The surface this nanobody covers is made of a short strand and the faces of two helices, with charged and hydrophobic side chains lying close together. It belongs to a plasmid stabilization system protein from Microthrix. All structures here come from computation, and every reported gain, loss or lack of change is an estimate, not a measurement.

Target: MNGLTVSGRRLRSEFHPSAEDDLTEAWSWYEEQQPGLGDRFLDAVRAALDNVAQWPNSGTSAIEDPDGGIVERRVATWTFPYAIRYRTIGESIVVMAIYHQRRHPDFGTDRTP

Starting nanobody: QVQLQESGGGLVQAGGSLRLSCTTSGLTISYLSGSWFRQAPGEEREFVGAIRLLTDETDYADSVKGRFTISRDNAKNTFYLQMNSLKTEDTAVYYCAASRRLTVKSVSDVDYWGQGTQVTVSS

Predicted structure:
């Protein structure tokens, strides 16, 4: 048994509605550049989310509360210049934003679960 | 053009099982979710369940939870509805659906519909 999964379960992934829009917009843009490139982008997002579901604390701190507690974490996709910002809420990972790394750092920080 | 084709419908006795398949054929259009809906005579089309193709997370209507399971075959652009412990009230035309939206909860979320396959559960 892998000691890194104490309950033997990976966390369920959920999406903020605006993060679903982020995903669809990025996918559409890549498909306009080259058919099939959007699917490769989705594969990169899936791989990042699989890792986060197994290792929720693997992302770097992205948003902290006034007491220094981590509210949201960020993970980069491996082969695309995108980042995924997320929260851990109960037994779930909630994806809050999916954005190109050259965007302003506060993109989508006004979103609430 | 995107085409959805259901198969596996038929007549089954209550308590029995059926597996429906939904195969997509489409040129370059990708979809982010697959789902199943059903419609009994005189009723509106109702949500049965969905799978998010990005994460393989599934959701089900309360009336089928624990009895129905959605899965997919990445290699074949096919997703399935396994129906166990069937009841006469499960009798309906079952439609597969696909959407560019990741989350599907109602007919308004669907972009593409199959033609439907009849499932009849006899007592």
């Amino acid at each position: 048994m892998n000691g890194l999964t104490v309950s033997g379960r990976r966390l369920r992934s959920e999406f903020h509605p605006s993060a679903e829009d982020d995903l669809t917009e990025a996918w559409s843009w890549y498909e306009e550049q080259q058919p099939g490139l959007g699917d490769r982008f989705l594969d990169a997002v899936r791989a990042a989310l699989d890792n986060v579901a197994q290792w929720p604390n693997s992302g770097t701190s992205a948003i902290e509360d006034p007491d220094g507690g981590i509210v949201e974490r960020r993970v980069a996709t491996w082969t695309f210049p995108y980042a995924i910002r997320y929260r851990t809420i109960g037994e779930s990972i909630v994806v809050m934003a999916i954005y190109h790394q050259r965007r302003h750092p506060d993109f989508g920080t006004d979103r609430t679960p | 053009q995107v085409q959805l084709q259901e198969s596996g419908g038929g007549l089954v006795q209550a308590g029995g099982s059926l597996r429906l398949s939904c195969t997509t054929s489409g040129l370059t259009i990708s979809y982010l979710s697959g789902s199943w809906f059903r419609q009994a005579p005189g009723e509106e089309r109702e949500f049965v369940g969905a799978i998010r193709l990005l994460t393989d997370e599934t959701d089900y209507a309360d009336s089928v939870k624990g009895r129905f399971t959605i899965s997919r075959d990445n290699a074949k652009n096919t997703f399935y509805l396994q129906m166990n412990s069937l009841k006469t009230e499960d009798t309906a035309v079952y439609y597969c659906a696909a959407s560019r939206r990741l989350t599907v909860k109602s007919v308004s979320d669907v972009d593409y519909w199959g033609q439907g396959t009849q499932v009849t559960v006899s007592s």

Residues are numbered sequentially along each chain, not by an antibody scheme. Every edit is in the binder, and each variant is built on and compared with the incumbent, the best design so far.

In the binder's CDR2, R52 sits near the like-charged target R12, while E57 forms a salt bridge with R12 and hydrogen-bonds to the target's S13 backbone. What do R52N and E57Y do together?

Prediction: The pair is expected to reduce affinity. N52 makes no steady contact, Y57 only packs on R12, and binder T58 and D59 lose their bonds to that arginine. Losing polar contacts along the strand may outweigh any relief from repulsion.

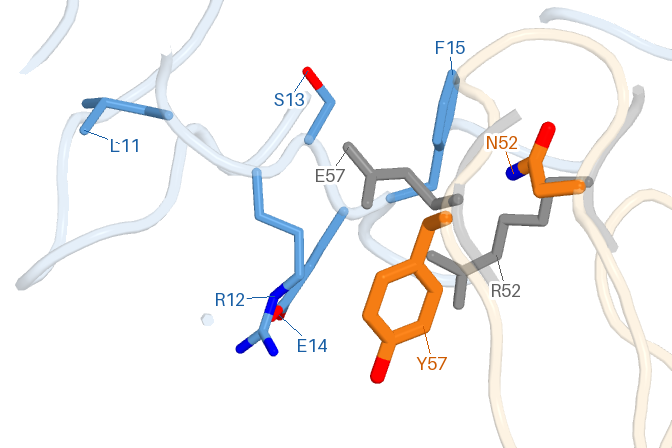
R52N and E57Y near target R12, S13 and E14, with old side chains gray, new ones orange and target residues blue. Each close-up shows one of several predicted models, with close polar atoms joined by dashes; the discussion ignores those that don't recur across predictions.

Binder E57 pairs with target R12, and R100 in CDR3 packs on target W27. How does a variant with E57K and R100I fare?

Prediction: It underperforms badly in silico, and no reliable bound arrangement emerges. A lysine facing R12 could be repelled, but either edit may be responsible.

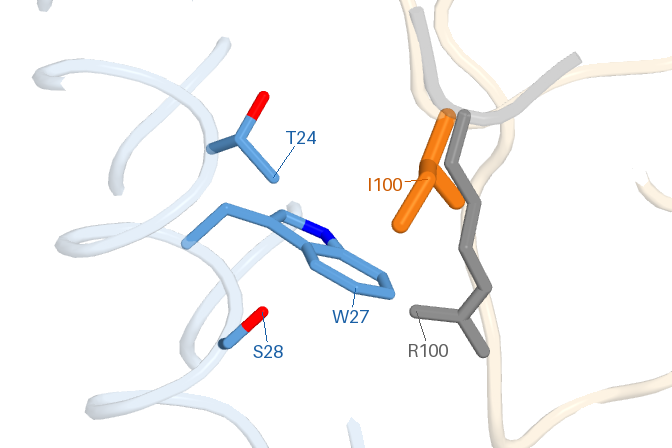
R100I beside target T24, W27 and S28.

Binder L54 in CDR2 nestles against target F15, L42, V45 and R46. What follows from L54Y?

Prediction: Predicted binding is far weaker, and the model cannot place the binder with confidence. This largely hydrophobic patch may fit leucine but not a bulkier ring with a polar tip.

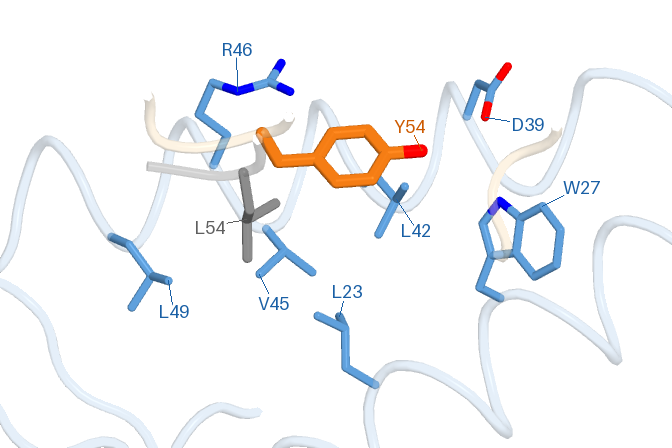
L54Y among target L42, V45, R46 and L49.

In CDR3, L102 packs on target F15 and E20. What does L102Y do here?

Prediction: Predicted binding is improved, and the variant becomes the incumbent. Y102 keeps that packing, extends it to target S13 and E14, and hydrogen-bonds to S13 and, through its backbone, to E20. A ring with a hydroxyl seems to suit this partly polar spot, even though binder E57 loses its salt bridge.

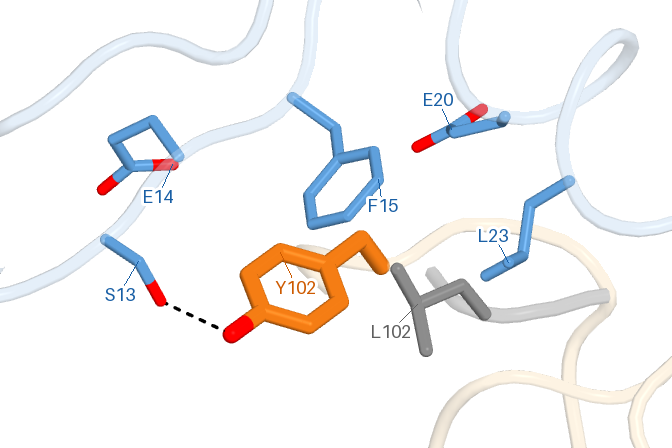
L102Y beside target S13, E14, F15 and E20.

Binder L32 in CDR1 now rests on target E20, and L53 in CDR2 grazes target R46. How do L32R and L53Y compare?

Prediction: They are expected to reduce affinity sharply. R32 gains a salt bridge with E20 and a hydrogen bond to target T24, while Y53 still only grazes R46. However, binder R101 loses its own bridge to E20, and Y102 its bond to S13. The new arginine may simply compete for an occupied partner, though its effect is not isolated.

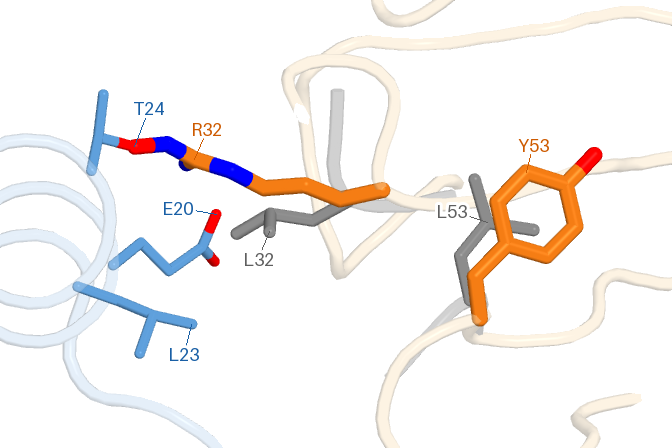
L32R and L53Y, with target E20, L23 and T24.

Binder R101 in CDR3 forms a salt bridge with target E20. What happens with R101G?

Prediction: Predicted binding is reduced. G101 merely brushes target T24, and binder Y102 loses its hydrogen bond to S13. Removing the side chain may leave the loop too flexible to hold its neighbor in place.

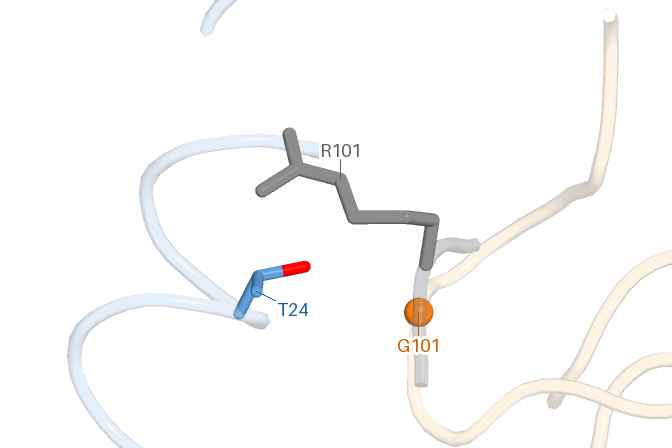
R101G near target T24.

Binder L32 lies against target E20. What is the effect of L32P?

Prediction: The variant falls far below the incumbent in silico. P32 has no lasting contact, and binder E57, Y102 and T103 lose hydrogen bonds to the target strand. Proline's constrained backbone may distort CDR1 and shift the other loops.

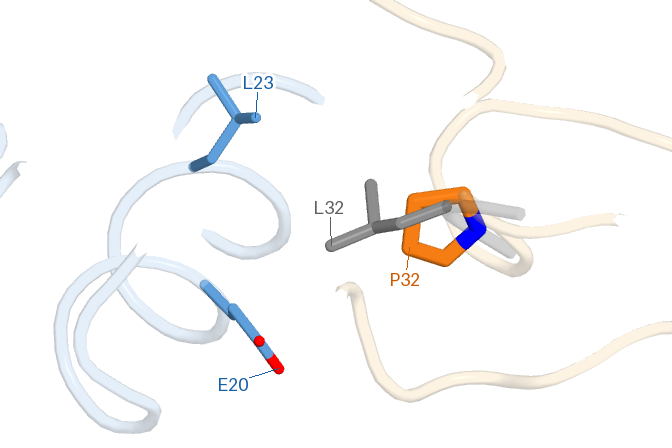
L32P near target E20 and L23.

Return to binder R101 and its salt bridge with target E20. What does R101K change?

Prediction: Predicted binding is essentially unchanged, so the incumbent stays. K101 hardly reaches E20, which suggests the bridge itself is dispensable. Given the glycine result, a long or positive side chain may be enough.

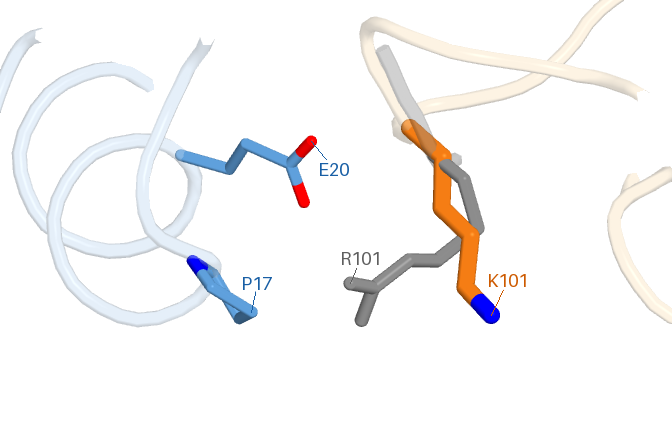
R101K near target P17 and E20.

Binder D59 in CDR2 pairs with target R12, as R101 does with target E20. Where do D59W and R101I lead?

Prediction: Predicted binding is greatly reduced, with no dependable model of the complex. Both charged residues become hydrophobic while their partners remain charged, a plausible mismatch that cannot be assigned to either edit alone.

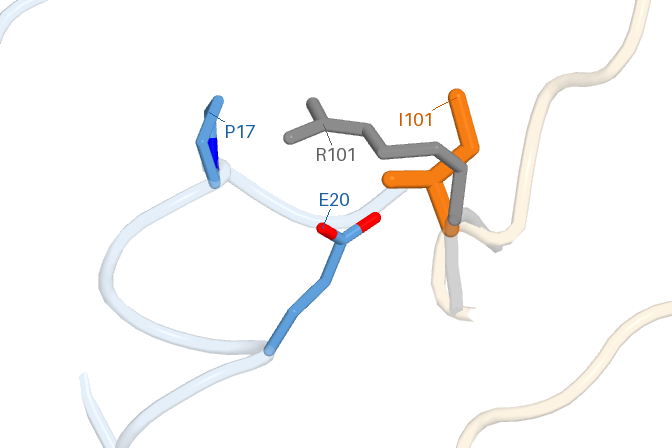
R101I near target P17 and E20.

In CDR1, I29 packs on target W27 and L42, and S30 lightly touches target T24. How do I29K and S30N perform?

Prediction: The pair outperforms the incumbent in silico and is carried forward. K29 packs on target D39 and N30 grazes W27. Binder L32 moves from E20 onto W27 and L42, and R100 gains a hydrogen bond to target S28. Lysine may suit the acidic edge while L32 takes over the hydrophobic packing, but the edits share the credit.

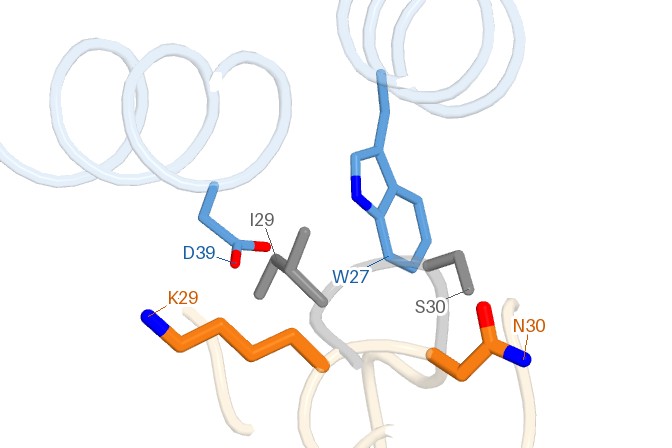
I29K and S30N beside target W27 and D39.

Binder R52, still near target R12, now hydrogen-bonds to the S13 backbone and forms a salt bridge with E14. What comes of R52I?

Prediction: Predicted binding is much weaker. I52 has no stable contact, binder D59 loses its bridge to R12, and L32 leaves W27 and L42. A new bridge from binder K29 to target D43 does not compensate. Arginine may help set the position of the whole binder.

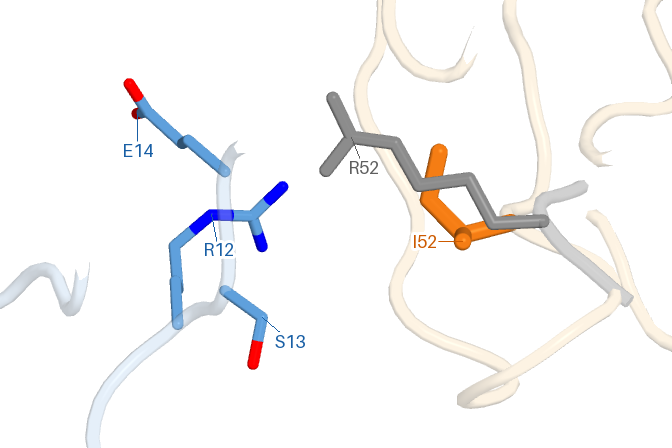
R52I facing target R12, S13 and E14.

Binder L53 makes no steady contact with the target. Does L53I matter?

Prediction: It is expected to reduce affinity. I53 makes no steady contact either, and binder T103 loses its backbone bond to target E20. The contacts offer no clear explanation.

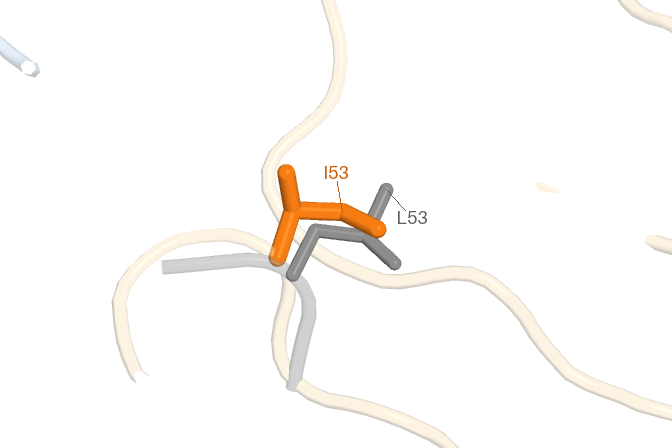
L53I, with no target residue close enough to draw.

Binder L53 stays clear of the target, while E57 packs on target R12 and S13 and bonds to the S13 backbone. What if L53I is combined with E57N?

Prediction: This variant underperforms by a wide margin in silico. I53 grazes target R46, and N57 keeps the R12 packing and backbone bond, but binder R52 loses its bond to S13. L53I is unfavorable alone, and E57N appears to add to the cost in this setting.

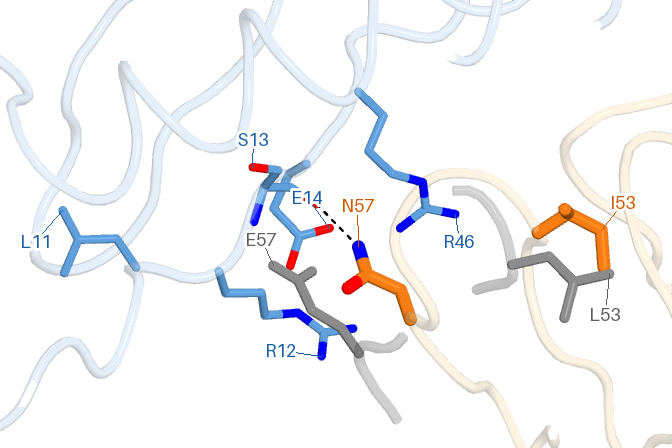
L53I and E57N, with target R12, S13, E14 and R46.

Binder R52 engages target S13 and E14, and its neighbor L53 has no regular partner. What about R52N with L53I?

Prediction: Predicted binding is strongly reduced. Neither new residue holds a contact, binder L32 slips off W27 and L42, and R100 loses its bond to S28. The resemblance to R52I suggests a similar shift, although L53I may contribute.

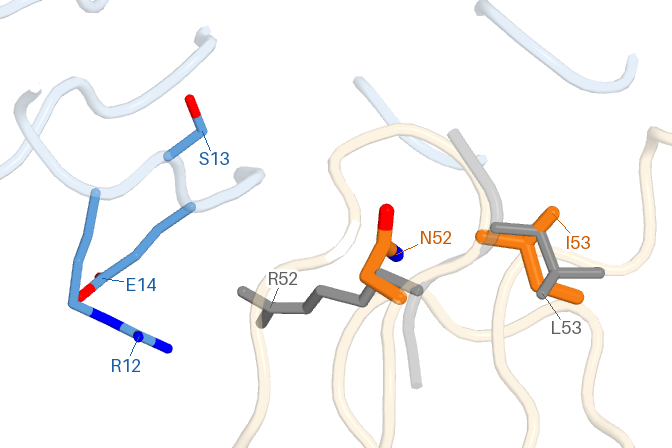
R52N and L53I near target R12, S13 and E14.

Take binder R52 again, with its bonds to target S13 and E14. How does R52L fare?

Prediction: A large drop in affinity is expected. L52 only skims S13, and again binder L32 loses its packing and D59 its salt bridge. Shorter, uncharged residues seem unable to stand in for arginine beside this polar strand.

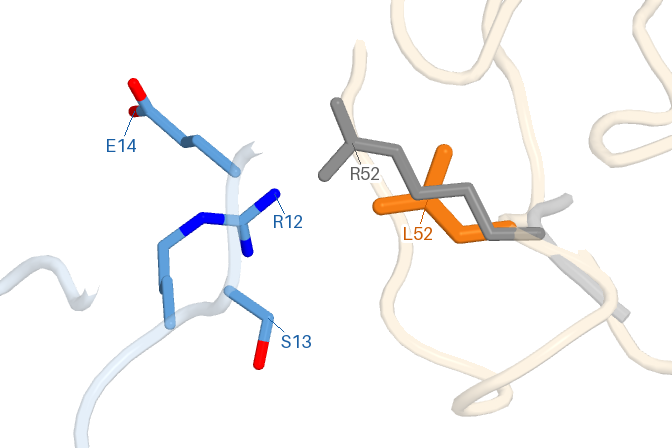
R52L facing target R12, S13 and E14.

Binder L54 packs on target L42 and R46, and D59 pairs with target R12. What do L54T and D59Y bring?

Prediction: Predicted binding is far weaker, and the binder's placement is uncertain. Threonine may underfill the hydrophobic patch, and tyrosine offers R12 no negative charge. Either could account for the result.

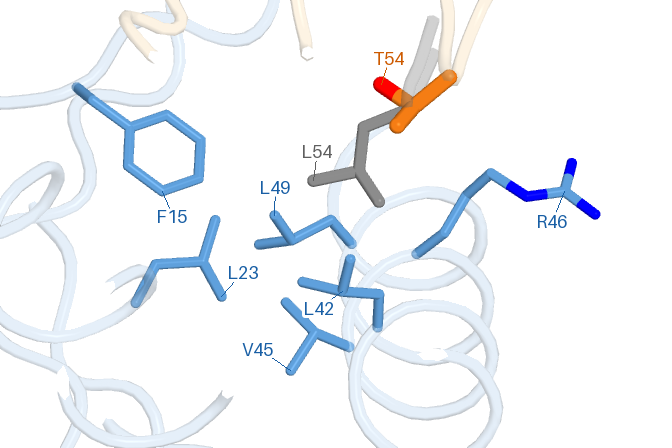
L54T among target F15, L42, V45 and R46.

In CDR3, T103 hydrogen-bonds to target E20 through both backbone and side chain. What is the effect of T103E?

Prediction: The edit is expected to reduce affinity substantially. E103 loses those bonds and sits near target E14, while binder L32 leaves W27 and L42. An added negative charge is probably repelled by the target's glutamates.

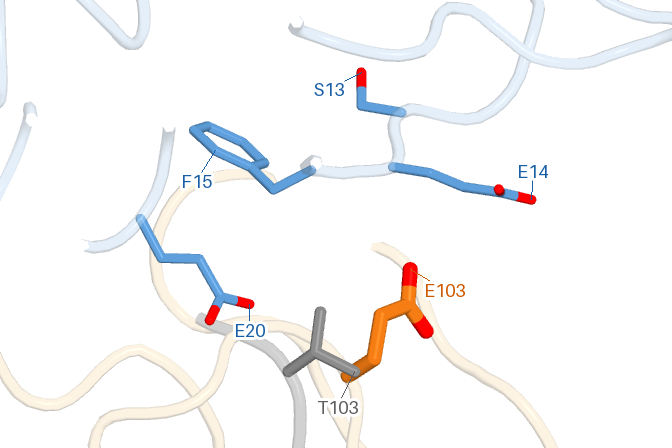
T103E near target E14 and E20.

Binder Y31 in CDR1 brushes target W27, and D59 forms its salt bridge with target R12. How do Y31W and D59Q compare?

Prediction: The variant does much worse in silico. Neither new side chain keeps a contact, and binder L32 and R100 lose their holds on W27 and S28, respectively. Losing the charge at 59 is a likely factor, though the larger ring at 31 may also matter.

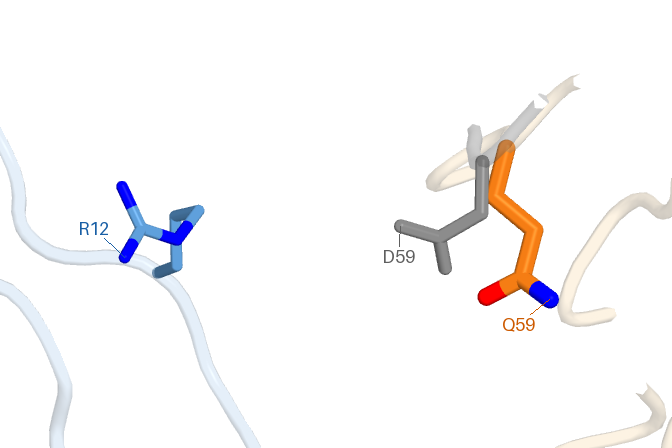
D59Q near target R12.

Binder L32 packs on target L23, W27 and L42, while E57 lies on R12 and S13 and bonds to the S13 backbone. What follows from L32V with E57N?

Prediction: Predicted binding is stronger, and this variant becomes the incumbent. V32 retains W27 and L42, and N57 keeps the R12 packing and backbone bond. Binder K29 gains a backbone bond to target D39, while L54 and T55 reach target V45 and L49. Binder R52 loses its bonds to S13 and E14, so those cannot fully explain its apparent importance. A smaller residue at 32 may let the binder settle against the helix, but valine is never tested alone, and E57N is unfavorable alongside L53I.

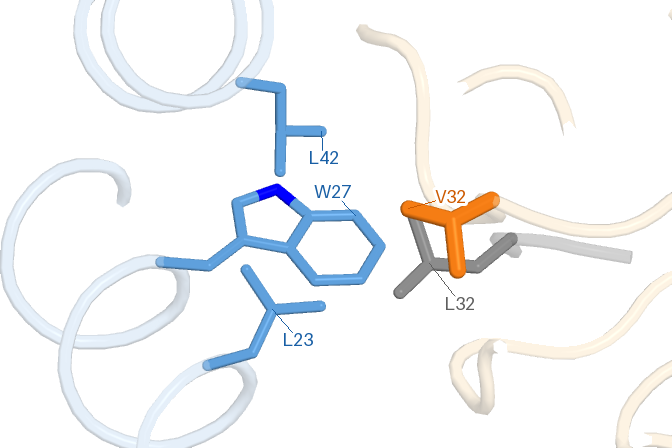
L32V beside target L23, W27 and L42.

The best design overall carries I29K, S30N, L32V, E57N and L102Y. It far outperforms the starting nanobody in silico, and its interface is predicted with confidence.

Final nanobody: QVQLQESGGGLVQAGGSLRLSCTTSGLTKNYVSGSWFRQAPGEEREFVGAIRLLTDNTDYADSVKGRFTISRDNAKNTFYLQMNSLKTEDTAVYYCAASRRYTVKSVSDVDYWGQGTQVTVSS

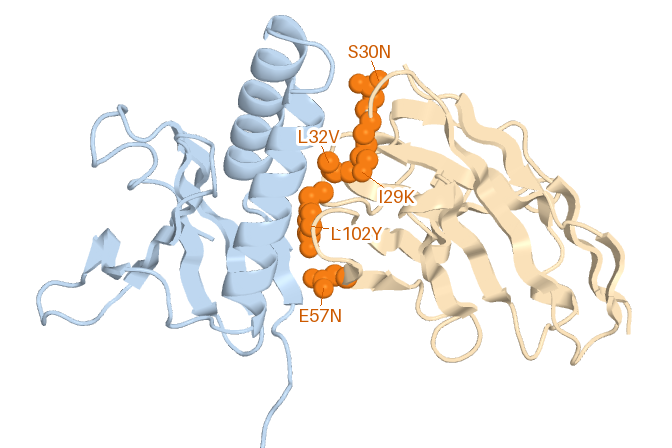
The final complex, with the target pale blue, the binder pale orange and side chains that differ from the start as orange spheres.

For this target, the predictions favor medium-sized aliphatic side chains against the helices: leucine at binder 54 on target L42, V45, R46 and L49, and valine or leucine at 32 on W27 and L42. Lysine at 29, introduced with asparagine at 30, suits the edge near target D39. Along the strand, they favor polar partners, with binder D59 pairing with R12, N57 bonding to the S13 backbone, and Y102 spanning S13 and F15. Near target E20, they favor threonine at binder 103 and arginine or lysine at 101.

Binder R52 and L53 are best kept, even though their contacts do not explain why, and every variant that replaces D59, always alongside another edit, fares far worse in silico. The predictions argue against tyrosine at 54, proline at 32, glycine at 101 and a negative charge at 103, and against adding a salt bridge at the expense of contacts already in place.